# Designing a minibinder against GreA

The target is GreA, a bacterial transcription elongation factor: MSADPRKRLEEEIQALEKELREELPRALKTAAALGDLSENADYQAARERQDLVKARLAQLKQRLADLSLINFDKIPRDRISLGSTVLLLDVDKNEEITYKLVTSEDANVGQGLISTTSPIGRSLLNKREGDTVEVRIPSGVRTFEILRFSTMHDPQN

The starting binder is a helical protein of 63 residues: MVEEIDEFYEEFLKLVEEYPDDEFLQEMKEDVDDFYENYLLGGEIDYELMYAYQDLIDSFLRR

Every structure here is computed, and every verdict on binding comes from a prediction of the interface, not a measurement.

Let's look at the site. GreA offers a hydrophobic patch around Ile120, and the binder meets it with the end of its second helix. Binder Leu40 lies against target Pro119, Ile120 and Ile137, while Leu41 lies against target Tyr99, Val109, Ile114 and Ile120. Their backbones also hydrogen-bond to GreA: Leu40 to Ser118 and Ile120, and Leu41 to Ser115.

Nearby, binder Tyr9, Leu13 and Tyr36 gather around target Pro138. Binder Tyr39 rests on target Pro119, and binder Glu37 forms a salt bridge with target Arg142.

Each design is made from the running best, and its mutations are kept only if it comes out ahead. Mutations always refer to the binder.

## Asp6Pro

Asp6Pro underperforms the starting design in silico. The aspartate, in helix 1, only grazes target Pro138, yet with proline there the binder cannot be placed reliably. Proline lacks the amide hydrogen that a helix uses, so a disturbed helix is a plausible cause.

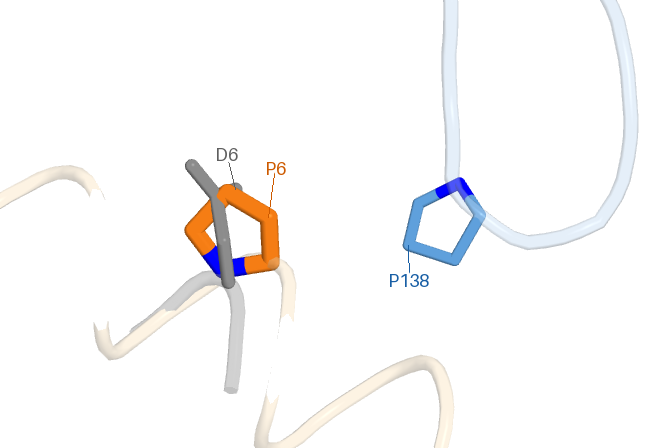
Asp6Pro beside target Pro138, with the old side chain in gray, the new one in orange and the target in blue. Only one of the repeated predictions is pictured each time, with dashes for its possible hydrogen bonds; some don't hold up in repeat predictions, and the text doesn't count them.

## Lys14Glu/Glu37Gln/Leu56Val

Lys14Glu/Glu37Gln/Leu56Val is predicted to be neutral, so we stay with the starting design. Positions 14 and 56 make no lasting contact with GreA before or after. At 37, the salt bridge to target Arg142 becomes a hydrogen bond, and a negative charge near target Asp90 disappears. Lost attraction and relieved repulsion may roughly cancel.

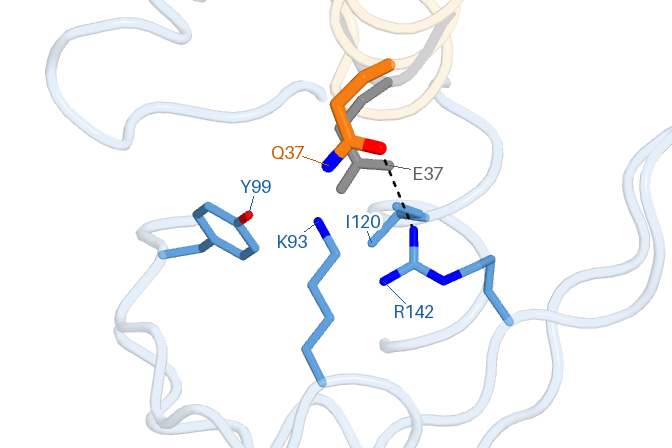
Glu37Gln with target Lys93, Tyr99, Ile120 and Arg142.

## Leu13Asn/Leu40Val/Leu41Tyr

Leu13Asn/Leu40Val/Leu41Tyr comes out about level in the prediction and is not kept. Asn13 lets go of target Pro138 and Ser139. Val40 retains the backbone bond to target Ile120 but loses the one to Ser118. Tyr41 gives up the bond to target Ser115 and lies against Ile120, Ile137 and Phe144.

The whole binder shifts, with its Asp33 and Glu37 replacing Tyr9 and Tyr36 against target Pro138. This rearrangement may compensate for the losses.

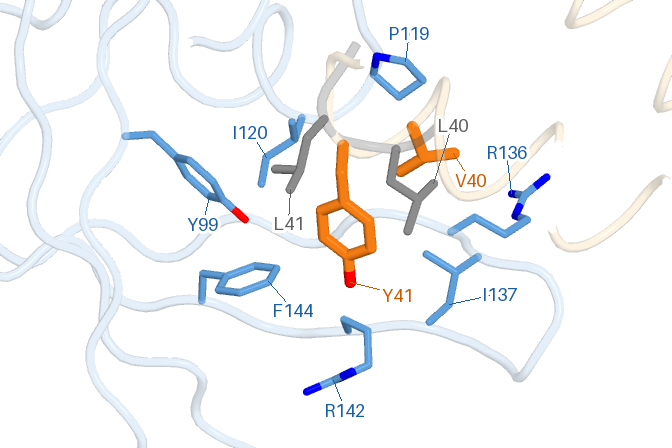
Leu40Val and Leu41Tyr among target Tyr99, Pro119, Ile120, Ile137 and Phe144.

## Leu13Thr/Glu37Ile/Gly42Gln

With Leu13Thr/Glu37Ile/Gly42Gln, predicted affinity decreases sharply. No dependable complex emerges, so we must reason from the old contacts. Threonine offers target Pro138 less nonpolar surface, and isoleucine cannot pair with target Arg142. Glutamine adds bulk where Gly42 skims target Ala107, Val109, Ser115 and Ser118. Any of these could contribute.

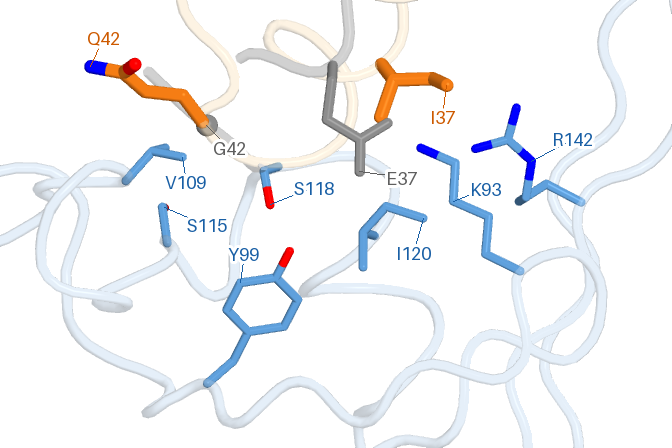
Gly42Gln and Glu37Ile with target Tyr99, Val109, Ser115, Ser118 and Arg142.

## Asp6Val/Glu37Tyr/Leu40Phe

Asp6Val/Glu37Tyr/Leu40Phe is predicted to be strongly deleterious, and the binder's placement becomes uncertain. Tyrosine removes the charge that paired with target Arg142, phenylalanine may fit poorly among target Pro119, Ile120 and Ile137, and valine is a mediocre helix former. We cannot separate these effects.

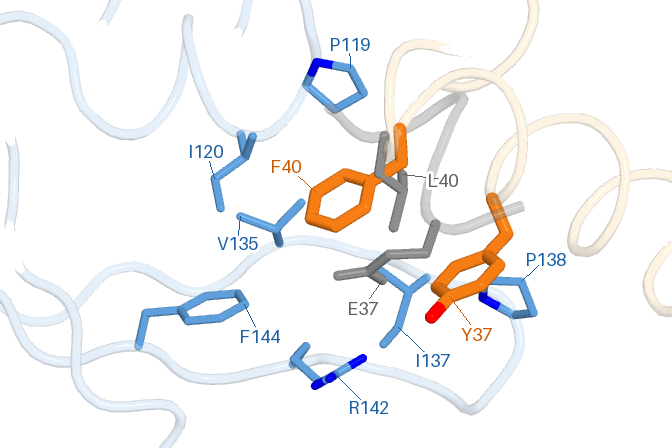
Leu40Phe and Glu37Tyr near target Pro119, Ile120, Ile137 and Arg142.

## Tyr47Phe

Tyr47Phe outperforms the starting design in silico and becomes the running best. The mutation removes a hydroxyl from helix 3. Neither ring is in steady contact with GreA, so the contacts do not explain the gain.

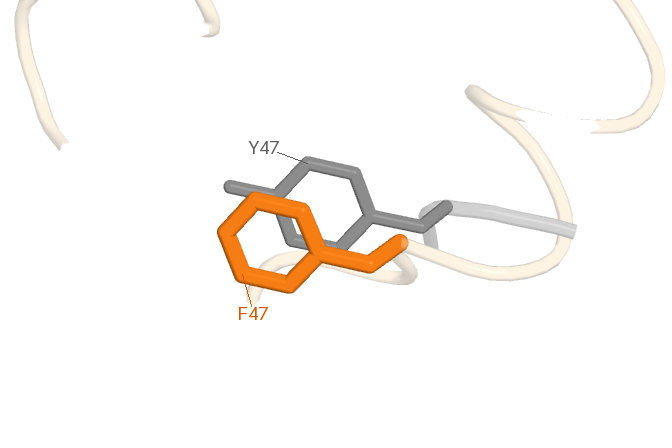
Tyr47Phe, with no target residue near enough to draw.

## Phe8Met

Phe8Met, made on top of Tyr47Phe, comes out behind in the prediction. Neither side chain at this helix 1 position engages GreA, but the backbone bond from binder Leu41 to target Ser115 is lost. Perhaps the ring supports the binder's own packing and so helps position helix 2.

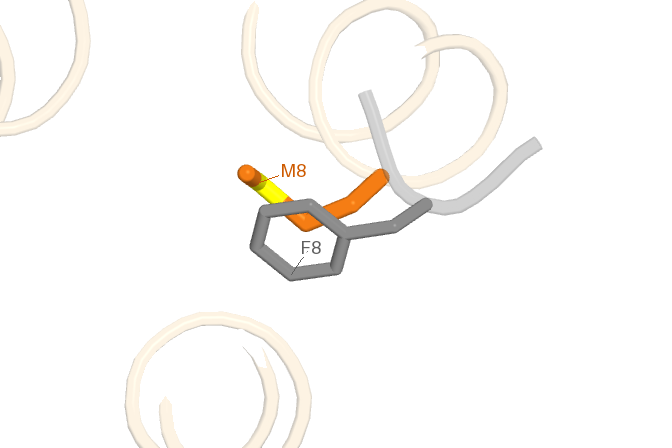
Phe8Met, with no target residue within drawing range.

## Met1Leu/Val2Glu/Glu10Ala

Predicted affinity increases greatly with Met1Leu/Val2Glu/Glu10Ala, and all three join Tyr47Phe in the running best. Where Val2 had no stable partner, Glu2 forms a salt bridge with target Arg122. Ala10 touches target Pro138 as the glutamate did, and position 1 stays clear of the interface.

The new charge pair is an appealing explanation. But alanine also favors a helix and removes a charge beside a nonpolar ring, so the credit belongs to the group.

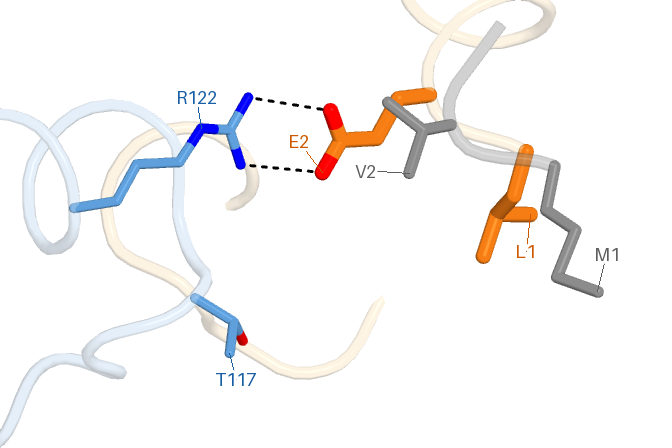
Val2Glu and Met1Leu with target Thr117 and Arg122.

## Tyr39Phe

Tyr39Phe leaves predicted affinity essentially unchanged, and the tyrosine stays. Either ring reaches from helix 2 to target Pro119, which suggests that the hydroxyl adds little.

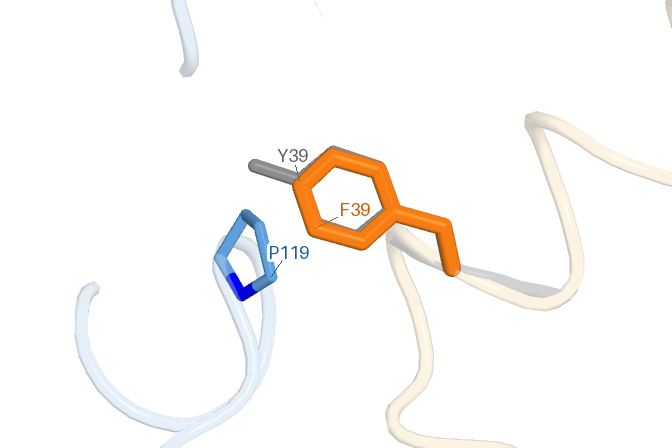
Tyr39Phe beside target Pro119, with the old binder laid onto the new pose.

## Asp6Asn/Glu11Gln/Gly42Ala

Asp6Asn/Glu11Gln/Gly42Ala is predicted to be beneficial, and we carry all three forward. Asn6 keeps the contact that Asp6 now makes with target Pro138, while position 11 remains outside the interface. Ala42 brushes the same target residues as glycine, plus Gln62, and binder Leu41 gains a backbone hydrogen bond to target Ser118.

Alanine may steady the end of helix 2, although removing negative charge from helix 1 could also matter.

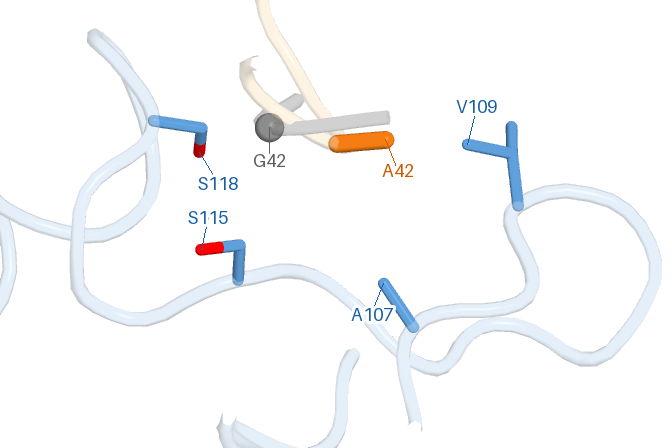
Gly42Ala near target Ala107, Val109, Ser115 and Ser118, with the old binder laid onto the new pose.

## Tyr39His

Tyr39His underperforms the new running best in silico. Histidine still meets target Pro119, so no lost contact accounts for this. Since phenylalanine is tolerated, the proline probably prefers a larger, more hydrophobic ring to the polar imidazole.

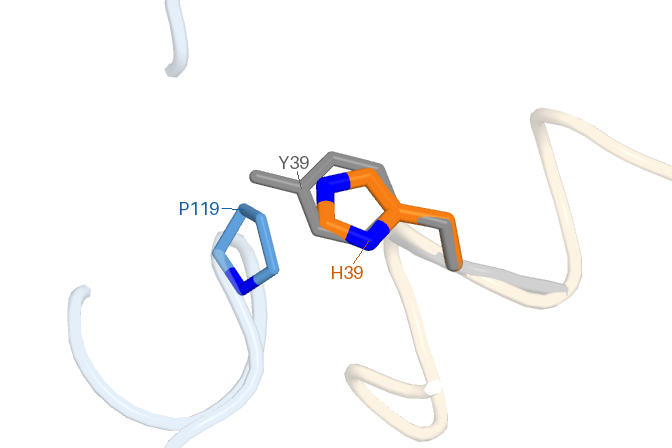
Tyr39His beside target Pro119.

## Glu2Leu/Asn6Val/Tyr51Asn

With Glu2Leu/Asn6Val/Tyr51Asn, predicted affinity decreases. Leu2 loses the salt bridge to target Arg122, and Val6 makes only glancing contact with target Pro138. Position 51, in helix 3, has no regular partner on GreA either way. The result fits a useful role for Glu2 without isolating it.

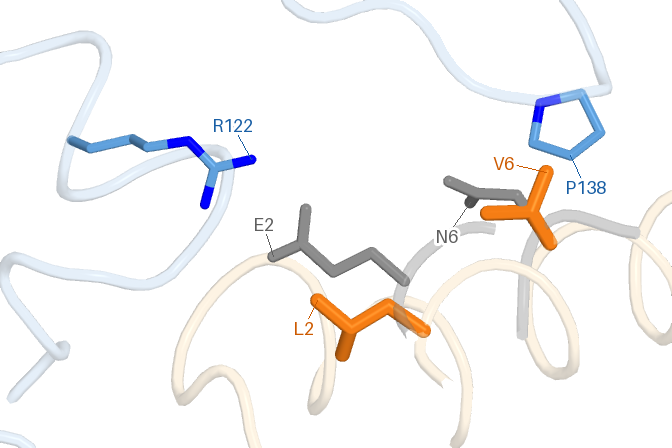
Asn6Val and Glu2Leu with target Arg122 and Pro138.

## Lys14Glu/Ala42Gly/Tyr51Ala

Lys14Glu/Ala42Gly/Tyr51Ala falls behind the running best in the prediction. Positions 14 and 51 remain off the interface. With glycine back at 42, the light touch on target Gln62 goes, and binder Leu41 loses its backbone bonds to target Ser115 and Ser118. This supports the idea that alanine steadies the helix end, though the other mutations may share the blame.

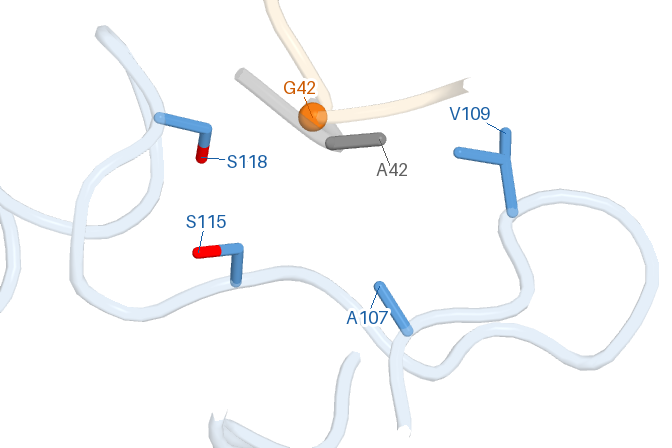
Ala42Gly near target Ala107, Val109, Ser115 and Ser118.

## Leu41Val/Ala42Leu/Phe47Ile

Leu41Val/Ala42Leu/Phe47Ile underperforms by a wide margin in silico. Val41 keeps the backbone bonds but no longer reaches target Ile120. Leu42 presses against target Ala107, Asn108 and Val109, and Ile47, like the phenylalanine, stays off GreA.

Notice that fuller contact at 42 does not rescue the design. The cost could lie in the shorter side chain at 41, crowding at 42 or altered packing of helix 3.

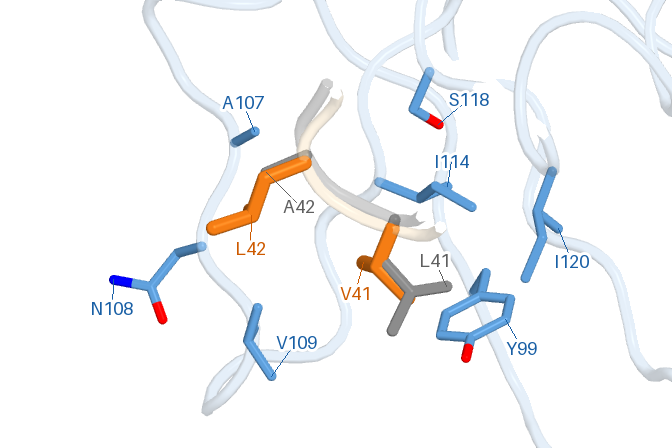
Leu41Val and Ala42Leu among target Tyr99, Ala107, Asn108, Val109, Ile114 and Ile120.

## Asn6Leu/Glu37Asp/Tyr51Trp

Asn6Leu/Glu37Asp/Tyr51Trp brings a large decrease in predicted affinity. Leu6 spreads across target Arg136, Ile137 and Pro138, while Trp51 finds no partner. Asp37, shorter than glutamate, loses the salt bridge to target Arg142 and merely brushes Val109.

The binder moves. Its Glu3 gains a salt bridge with target Arg136, but Leu13 leaves target Ser139, and Tyr36 and Leu40 leave target Ile137. The new contacts apparently fail to make up for the old ones.

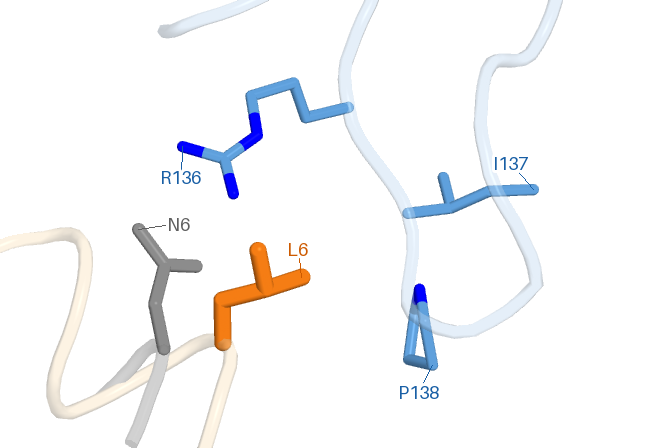
Asn6Leu with target Arg136, Ile137 and Pro138.

## Leu40Glu/Leu41Phe/Gly43His

Leu40Glu/Leu41Phe/Gly43His comes out far behind in the prediction, with no trustworthy bound arrangement. In the old pose, Glu40 would bring a charge into GreA's hydrophobic patch, which is probably costly. Phe41 adds bulk next door, as does His43 in a loop that skimmed target Gln62 and Ser118.

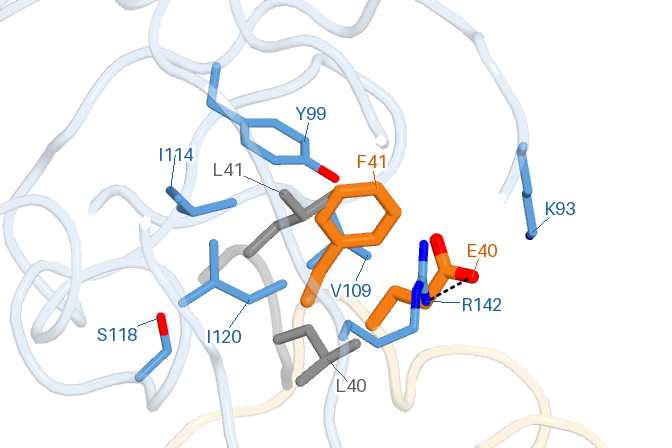
Leu40Glu and Leu41Phe near target Tyr99, Val109, Ile114, Ser118 and Ile120.

## Tyr39Phe/Glu44Ala/Tyr51Ala

Tyr39Phe/Glu44Ala/Tyr51Ala is predicted to be neutral and is set aside. Phe39 again covers target Pro119, and neither loop position 44 nor position 51 holds on to GreA. Tyr51Ala is tolerated here, as Lys14Glu was in an earlier combination, which makes Ala42Gly the likeliest cause of the decline when those three came together.

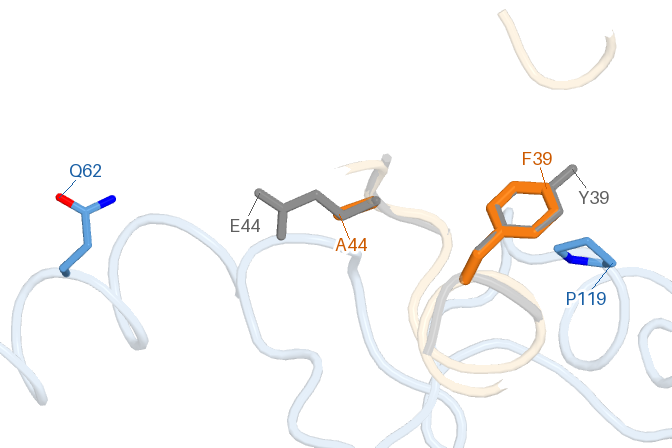
Tyr39Phe and Glu44Ala with target Gln62 and Pro119.

## Glu7Arg

Glu7Arg performs on a par with the running best in silico and is not adopted. Neither residue at this helix 1 position makes a persistent contact with GreA, which may be why reversing the charge matters so little.

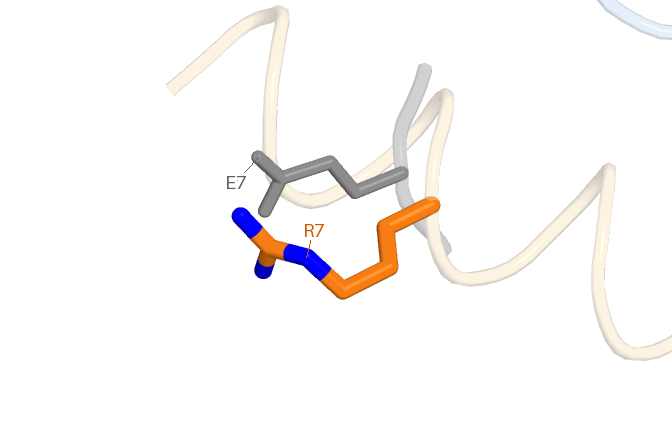
Glu7Arg, with no target residue close enough to show.

## Met1Leu/Val2Glu/Asp6Asn/Glu10Ala/Glu11Gln/Gly42Ala/Tyr47Phe

The overall best design combines these seven mutations. It far outperforms the start in silico, and its interface is predicted with confidence.

Here is its sequence: LEEEINEFYAQFLKLVEEYPDDEFLQEMKEDVDDFYENYLLAGEIDFELMYAYQDLIDSFLRR

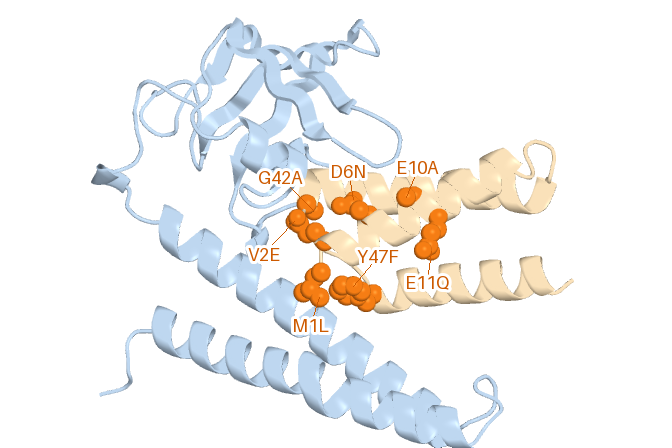
The final complex, with GreA in pale blue, the binder in pale orange and the side chains that differ from the start as orange spheres.

So what does GreA want from a binder? The predictions favor a helix end that combines hydrophobic packing with backbone hydrogen bonds. Binder Leu40 and Leu41 cover the patch around target Ile120 and bond to target Ser115, Ser118 and Ile120. Valine and tyrosine can substitute in one shifted pose, without gain. Alanine appears to be the best neighbor tried at 42.

They also favor covering the target's prolines: tyrosine or phenylalanine at binder position 39 for Pro119, and binder Asn6, Tyr9, Ala10, Leu13 and Tyr36 around Pro138. Glutamates at binder positions 2 and 37 pair with target Arg122 and Arg142, though glutamine seems acceptable at 37. Away from the interface, phenylalanine is preferred at binder positions 8 and 47.

In the binder, the predictions argue directly against proline at 6, methionine at 8 and histidine at 39. Less certainly, because these mutations come in groups, they discourage charge or an aromatic ring at 40, valine or phenylalanine at 41, bulk at 42, and residues at 2 or 37 that abandon the target's arginines.